# Substitutions in a minibinder against Nodulation protein D 2

The starting design is a 69-residue minibinder that lays two helices against Nodulation protein D 2 from Alphaproteobacteria. All structures and binding effects described here come from computational prediction, not laboratory measurement.

Target: MSEIQLHRLDLNLLVTFEVLMDEGSVARAAEKLGKTPSAVSHALARLREQVGDPLMVKVGGKMQPSPFALTLIEEVRPILRSIQRVVAPPKTFDPATSTRTFRIAVPAIPSLINAVFARLSEDAPGVSLEWVGLGPHVYAAVADERIDLGFLGADKQLPEGLVEHVMPPLTRYTFMRRGHPALGNWGKKAWLDWPHVVVGLSDAARQTVEDSIKRDGLNRRIGAHIPEFSGIGPLLSGSNMLATNLKPFLGADITTYGLVWRPPPVDLPTITFRFFWSARLTADPGNRWLREIVIGAFEALCDDAKGLHDG

Starting design: MLTDEDAEAFIRRNRAGSAAALSERRDRLRRGESVDDIDPSEYITDPDFTDEEIEDIAAFLMLEVIFEL

In silico complex, binder last:
């Protein structure tokens, strides 16, 4: 096994490689780097020699990454970001002129999406926001700076290297259409008599959660299993289904679809959530701008929810 | 790398143990107790998965608890 000396590695080749992977063409990468296409092609050829892999190959007239390149870029990106922070830390962030891409792992709540993009449209038209899925990977991805801002339950100790903003506890309510028959004698029997809408990622996960509910002595019927919160409002307004969920997660849809709510007739604990980011990004002005917008928008949803009264 | 298909297969094979872990977590939260020491591997033994993979799947199931009910 050969040992590579850092002083013999041309780090500028990795910079060119990242831009090429991001742009998907030599011409666009050359434009972004202020170089000729031949200079970019030369840099790629030199990197191929150093790592022993083609990295990018032409397939059907398009440049495609090799399997090794796909693995390499995931390691290279955080390293280059760390080097840049050490050598030339960003002193300012101007939303009006930035073309930065941010990645966030928060629930895709329609009211939250609308509030965040209203701010981006006004203040940061060149910024791109990638809304990534929630999953087991989120803590590690935020710690590695592959995701700029995460949002998960606050019941687990925060992993090392992260900084959190803990939200106040939230209470679940059972939502239904105005005029629902269950309203006449609301309680556990009514809650069990009608089918429920649940939001979840997979059928097996949903079945496991339902099994745990059965262990608590509750055997409800599921009328719909949907992947997104945006489906709750339409489904409830057009049916006699029930949905037990959080007011901020429904947001403006409560009013838009004329929903009413009642305390669930089961003893459900409050849920506490947190936003979190890498400690290394706490002083980054772009990350600060991003998290202030997203956290502020969610706080506004929570405040709006406190003002809702069953009509 | 743990895939969505691997997680689905694990959940399907280990429903009873996973449901028990979720029920215990909910009970502790109701009592205001810590859930940090609930180890999914104590409820589930699966030779096809490492303890780390089981913990990652359990953390994903805990996200589903957010959307529970």
């Amino acid at each position: 096994m050969s040992e590579i000396q850092l002083h013999r590695l041309d780090l500028n080749l990795l910079v060119t490689f990242e831009v090429l992977m991001d742009e998907g063409s030599v011409a666009r990468a050359a434009e972004k780097l202020g170089k000729t296409p031949s200079a970019v092609s030369h840099a790629l050829a030199r990197l191929r020699e150093q790592v022993g892999d083609p990295l990018m190959v032409k397939v059907g007239g398009k440049m495609q990454p090799s399997p090794f390149a796909l693995t390499l870029i995931e390691e290279v990106r955080p390293i280059l970001r760390s080097i840049q922070r050490v050598v030339a830390p960003p002193k300012t962030f101007d939303p009006a002129t930035s073309t930065r891409t941010f990645r966030i792992a928060v629930p895709a709540i329609p009211s939250l999406i609308n509030a965040v993009f209203a701010r981006l449209s006004e203040d940061a038209p060149g910024v791109s926001l990638e809304w990534v899925g929630l999953g087991p990977h989120v803590y590690a991805a935020v710690a590695d700076e592959r995701i700029d801002l995460g949002f998960l339950g606050a019941d687990k100790q925060l992993p090392e290297g992260l900084v959190e903003h803990v939200m106040p506890p939230l209470t679940r309510y059972t939502f239904m259409r105005r005029g629902h028959p269950a309203l006449g004698n609301w309680g556990k029997k009514a809650w069990l008599d009608w089918p429920h809408v649940v939001v979840g990622l997979s059928d097996a996960a949903r079945q496991t959660v339902e099994d745990s509910i059965k262990r608590d002595g509750l055997n409800r019927r599921i009328g719909a299993h949907i992947p997104e919160f945006s489906g709750i409002g339409p489904l409830l307004s057009g049916s006699n289904m029930l949905a037990t969920n959080l007011k901020p997660f429904l947001g403006a849809d409560i009013t838009t679809y004329g929903l009413v709510w009642r305390p669930p007739p089961v003893d459900l604990p409050t849920i506490t959530f947190r936003f979190f980011w890498s400690a290394r990004l706490t002083a980054d002005p772009g990350n600060r701008w991003l998290r202030e917008i997203v956290i502020g928008a969610f706080e506004a949803l929570c405040d709006d929810a406190k003002g809702l009264h069953d009509g | 790398m743990l895939t969505d298909e691997d997680a689905e297969a694990f959940i399907r094979r280990n429903r009873a143990g996973s449901a028990a872990a979720l029920s215990e977590r909910r009970d502790r939260l109701r009592r205001g107790e810590s859930v940090d020491d609930i180890d999914p591997s104590e409820y589930i033994t699966d030779p096809d998965f490492t303890d780390e993979e089981i913990e990652d799947i359990a953390a994903f199931l805990m996200l589903e608890v957010i959307f529970e009910l």

The binder's first helix follows the target helix from Ala204 to Asp216, mixing nonpolar packing with salt bridges. Its second helix reaches hydrophobic target residues including Leu134, Leu201, Phe229 and Phe249. Each variant is compared with the reference, the best design so far.

## L22R/E68I

Is L22R/E68I a tighter or a looser binder than the starting design?

Prediction: Looser. In the reference, binder Leu22 rests on target Thr208, Val209 and Ser212, and binder Glu68 also meets Val209. The variant cannot be placed reliably. Arginine may suit the partly nonpolar patch poorly, but either substitution could be responsible.

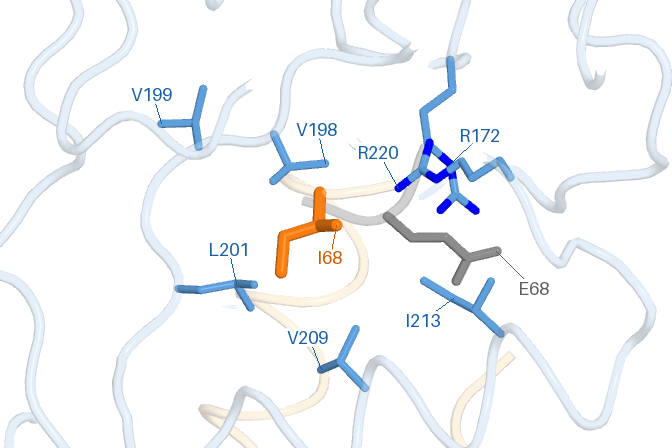
E68I near target Val199, Val209 and Ile213, with the old side chain gray, the new one orange and target residues blue. Each close-up shows one of several predicted models, with close polar atoms joined by dashes; only those that persist from model to model count as bonds in the text.

## A19P/R26E

Gain, loss or no change from A19P/R26E?

Prediction: Loss. Binder Ala19 normally touches target Asp211 and Ser212, while binder Arg26 hydrogen-bonds to Ser212 and pairs with Asp216. No dependable binding mode emerges. Proline probably disturbs the helix, and glutamate would bring a negative charge toward target Asp216.

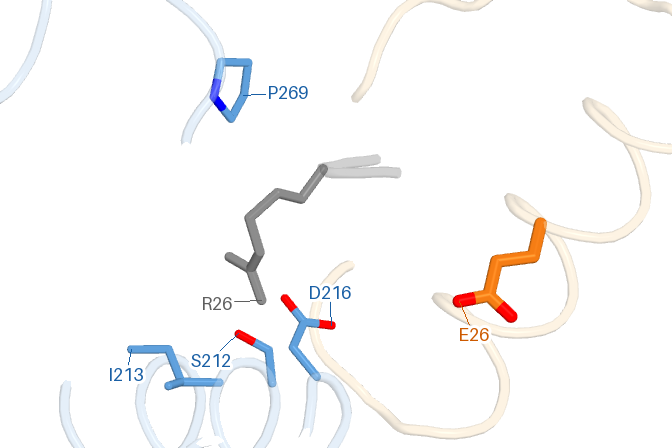
R26E overlaid on the reference pose, near target Ser212, Ile213 and Asp216.

## N14P/R15K

Can N14P/R15K be regarded as beneficial for engaging the target?

Prediction: No, it is detrimental. Binder Asn14 has no lasting contact, but Arg15 hydrogen-bonds to target Gln207 and forms a salt bridge with Asp211. The variant's placement is uncertain. Proline may break the helix, and lysine keeps the charge without arginine's hydrogen-bonding geometry.

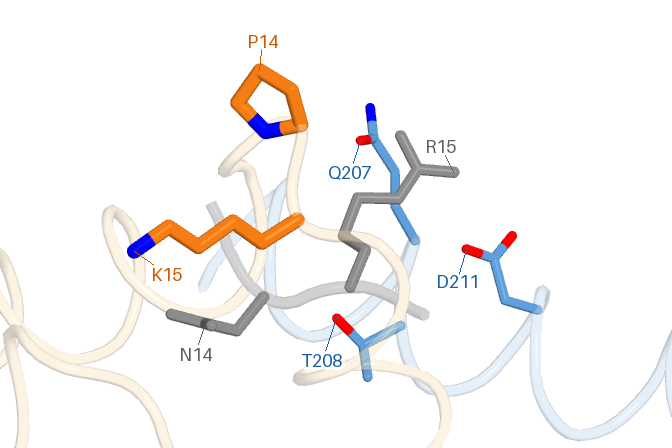
N14P/R15K overlaid on the reference pose, near target Gln207, Thr208 and Asp211.

## I11L/L22K

Does I11L/L22K bind more tightly or more loosely than the reference?

Prediction: More loosely. Binder Ile11 ordinarily lies against target Ala204 and Ala205, and binder Leu22 against Val209. As with L22R/E68I, a positive charge at position 22 accompanies an unreliable pose, suggesting a nonpolar preference that neither variant isolates.

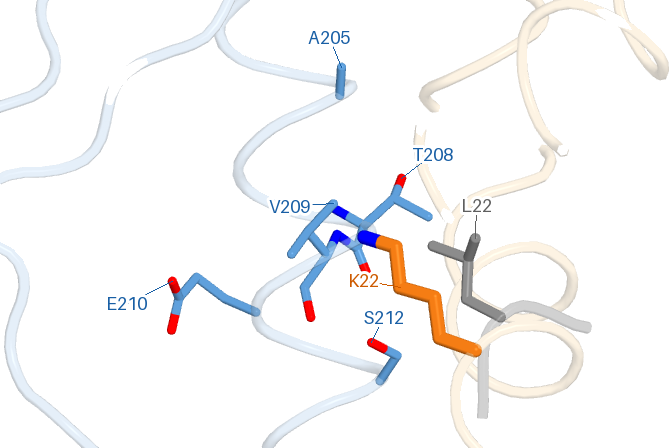
L22K overlaid on the reference pose, near target Thr208, Val209 and Ser212.

## A19L/D56M

Does A19L/D56M bring a gain, a loss or no change?

Prediction: Essentially no change, so the starting design remains the reference. Binder Leu19 adds contact with target Arg215. Binder Met56 reaches target Tyr139, Ala140 and Pro159, where aspartate only grazed Pro136. However, binder Arg15 loses its hydrogen bond and salt bridge, which may offset the new packing.

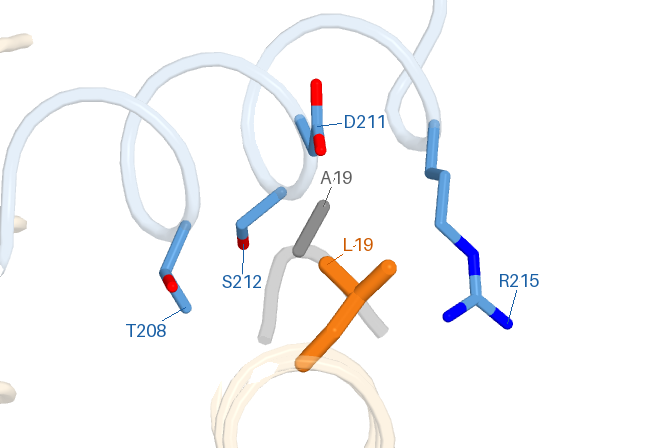
A19L beside target Asp211, Ser212 and Arg215.

## E64V/E68Y

Is E64V/E68Y beneficial for engaging the target?

Prediction: Yes, by a large margin, and it becomes the reference. Binder Val64 gives up glutamate's hydrogen bond to the target Leu201 backbone but sits against Leu201, Ala205 and Val209. Where binder Glu68 met only target Val209, Tyr68 also contacts Val198, Arg206 and Ile213 and hydrogen-bonds to Glu210 and His225. Together, the substitutions probably remove charge from a largely nonpolar surface and fill it better.

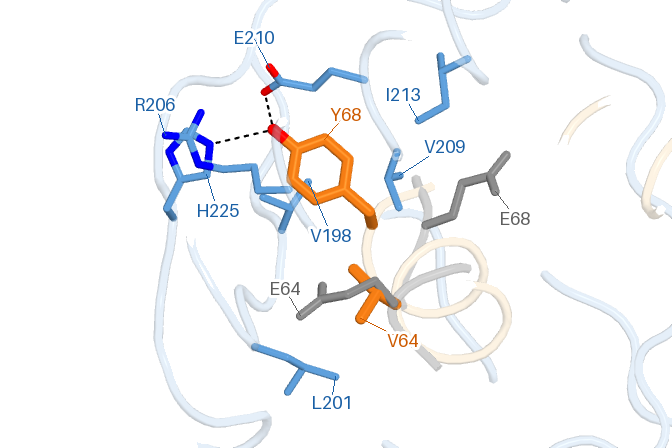
E64V/E68Y among target Val198, Leu201, Val209, Glu210 and His225.

## I57H/M62S

Relative to the reference, is I57H/M62S tighter or looser?

Prediction: Much looser. Binder Ile57 and Met62 only brush target Pro136 and Asp155, respectively. In the variant, His57 presses against target Pro136 and His137, Ser62 makes no lasting contact, and the binder shifts. The original hydrophobic residues may support the binder's own fold.

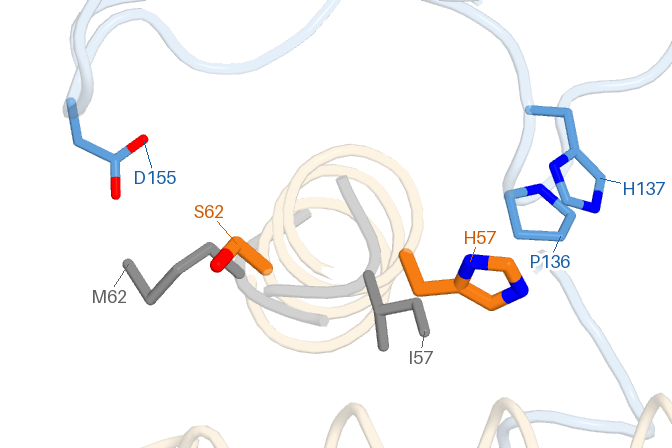
I57H/M62S near target Pro136, His137 and Asp155.

## F67Y/Y68N

Gain, loss or no change from F67Y/Y68N?

Prediction: A large loss. Binder Tyr67 retains phenylalanine's contacts, including target Phe229 and Phe249. Binder Asn68 bonds to the target Val199 backbone but loses tyrosine's contacts with Arg206, Val209, Glu210, Ile213 and His225. Emptying that site is a likely cause, although burying a hydroxyl at position 67 may also cost something.

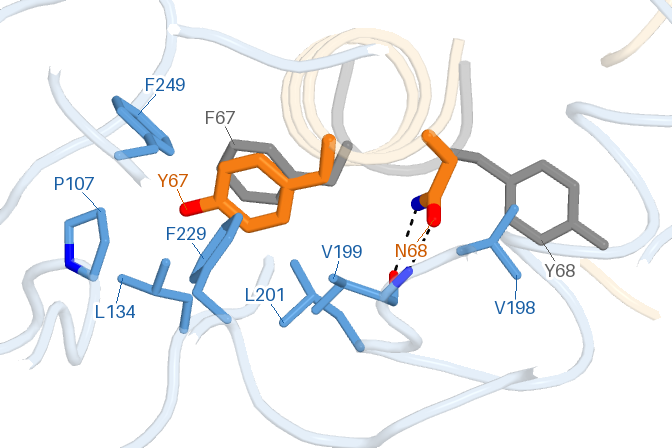
F67Y/Y68N among target Val198, Val199, Phe229 and Phe249.

## V35Y/L69E

Can V35Y/L69E be considered beneficial?

Prediction: Yes, and both substitutions are carried forward. Binder Glu69 trades leucine's packing against target Ile213 and Leu218 for contact with Leu268 and a salt bridge to Arg172, despite approaching the negative Asp216. Binder Tyr35 keeps valine's contact with target Asp155 but loses Lys156. The salt bridge plausibly helps, though its effect is not isolated.

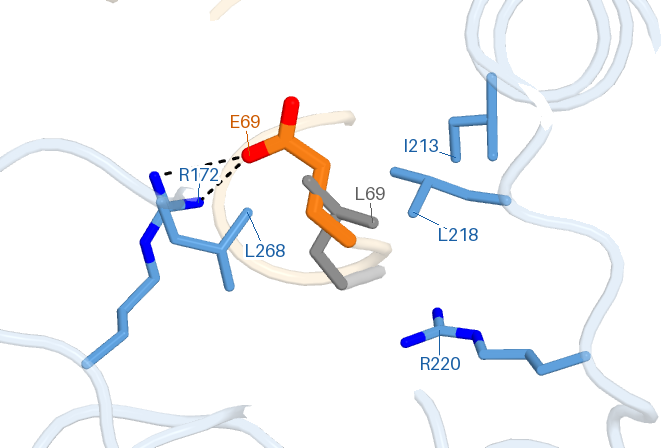
L69E near target Arg172, Ile213, Arg220 and Leu268.

## A19L/L29M

Is A19L/L29M a tighter or a looser binder than the reference?

Prediction: Looser. Binder Leu19 sits more fully against target Asp211 and Ser212 than alanine does, but Met29 loses leucine's contact with target Pro269, as does binder Arg30. That lost packing may outweigh the addition.

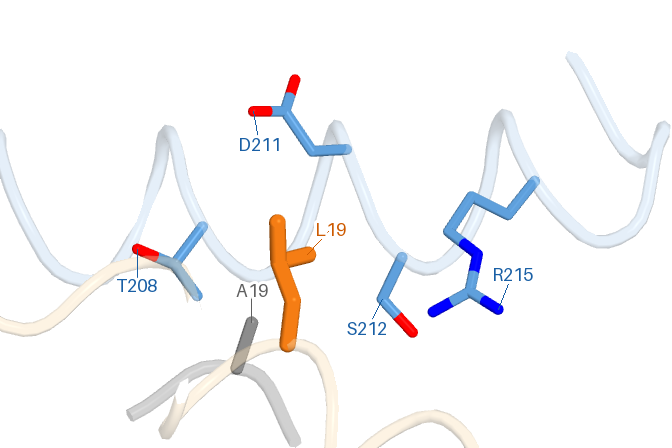
A19L near target Thr208, Asp211 and Ser212.

## A16Q/V65A

Is A16Q/V65A a gain, a loss or neither?

Prediction: A loss. Binder position 16 hardly reaches the target with either residue. Binder Val65 spans target Val209 and Ile213, whereas alanine reaches only Val209, and binder Arg26 also loses Ile213. The smaller side chain probably leaves this hydrophobic patch underfilled.

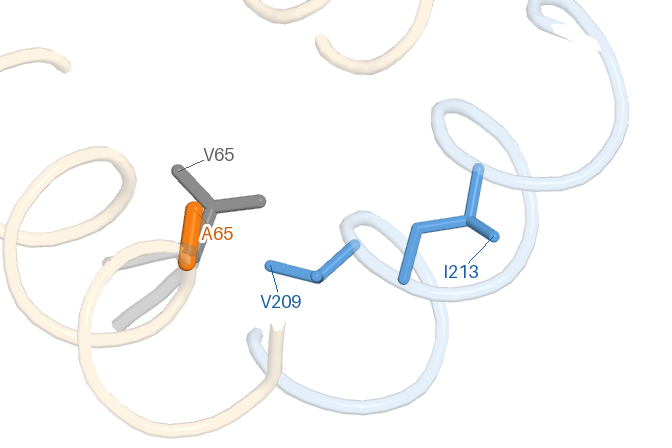
V65A beside target Val209 and Ile213.

## I11N/S23Y

Does I11N/S23Y benefit engagement of the target?

Prediction: No, it is strongly detrimental. In the reference, binder Ile11 skims target Ala204, Ala205 and Thr208, and binder Ser23 hydrogen-bonds to target Ser212. The variant has no trustworthy pose to interpret. Tyrosine may crowd the target helix, while asparagine may weaken the binder's own.

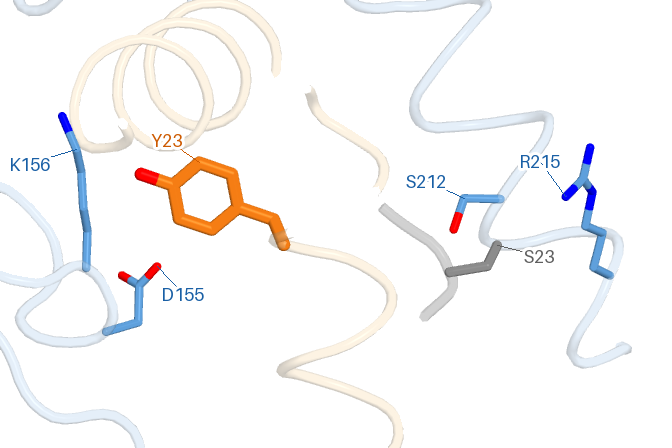
S23Y overlaid on the reference pose, with target Asp155, Lys156, Ser212 and Arg215.

## Y35V/E42D

Does Y35V/E42D tighten or loosen binding?

Prediction: It tightens binding and becomes the reference. Restored binder Val35 touches target Lys156 as well as Asp155, and binder Arg25 gains a salt bridge to Asp155. Binder position 42 has no lasting contact before or after. Valine may let this region settle closer, but an indirect contribution from Asp42 remains possible.

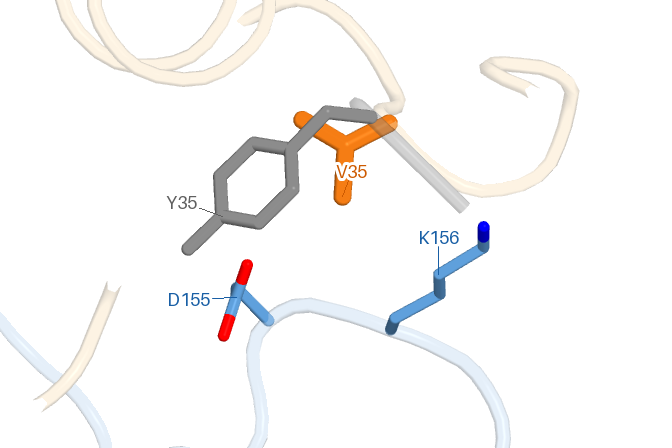
Y35V beside target Asp155 and Lys156.

## S18L/S23A

Gain, loss or no change from S18L/S23A?

Prediction: Loss. Binder Leu18, like serine, only grazes target Thr208. Binder Ala23 replaces a hydrogen bond to target Ser212 with packing against Ser212 and Arg215. Contacts also rearrange near the start of the first helix, without clearly explaining the result.

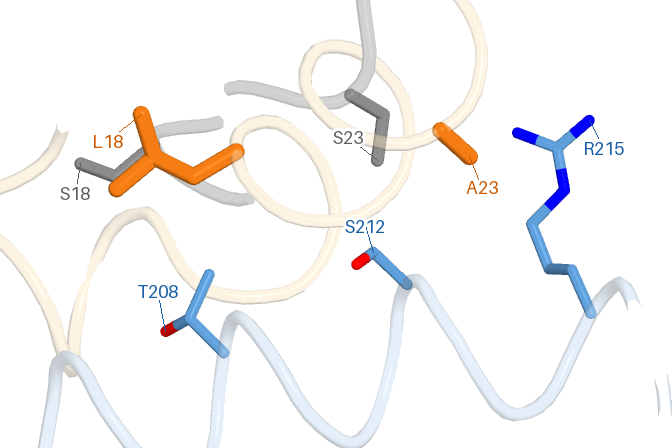
S18L/S23A near target Thr208, Ser212 and Arg215.

## S23A/T45S

Can S23A/T45S be regarded as beneficial?

Prediction: No, it makes little difference, and the reference stays. Binder Ala23 lacks serine's hydroxyl but bonds to target Ser212 through its backbone, while position 45 still makes no lasting contact. Alanine thus seems tolerated, pointing tentatively to Leu18 in the preceding loss.

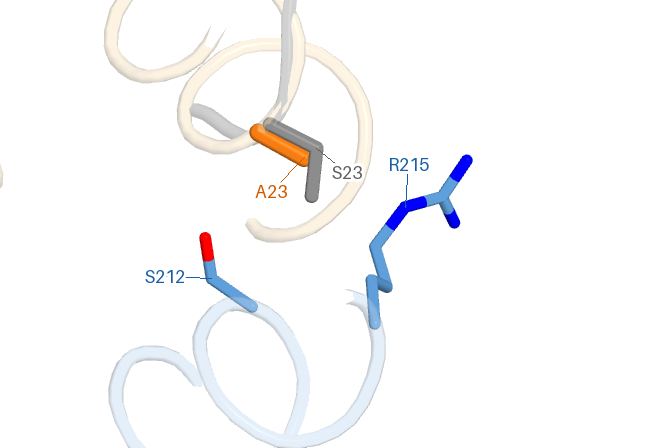
S23A beside target Ser212 and Arg215.

## What does this target want from a binder?

The best design carries E42D/E64V/E68Y/L69E and is predicted to bind far better than the start, with a confidently modelled interface.

Final design: MLTDEDAEAFIRRNRAGSAAALSERRDRLRRGESVDDIDPSDYITDPDFTDEEIEDIAAFLMLVVIFYE

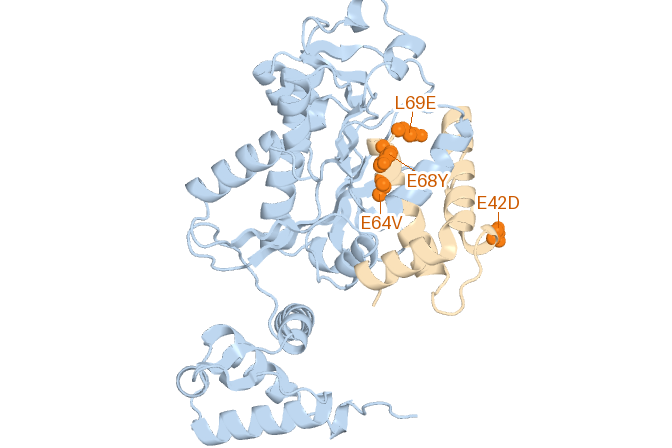
The final complex, with the target pale blue, the binder pale orange and side chains that differ from the start as orange spheres.

The predictions favor a hydrophobic face on the binder's second helix. Binder Phe60, Leu63, Ile66 and Phe67 cover the surface around target Leu201, Phe229 and Phe273, while valines at 64 and 65 meet target Val209. Tyrosine at 68 supplies both a ring for packing and a hydroxyl for hydrogen bonding, and a terminal glutamate can pair with target Arg172.

Along the first helix, they favor keeping nonpolar Leu22 and the arginines at 15, 25, 26 and 30, which complement target Asp211, Asp155 and Asp216. Compact Val35 appears to suit the binder's loop.

Because substitutions come in pairs, the cautions are inferences. The predictions argue against proline in the first helix, positive charge at binder position 22, bulk at 23, negative charge at 26, polar replacements at 57 and 62, and smaller side chains at 65 and 68.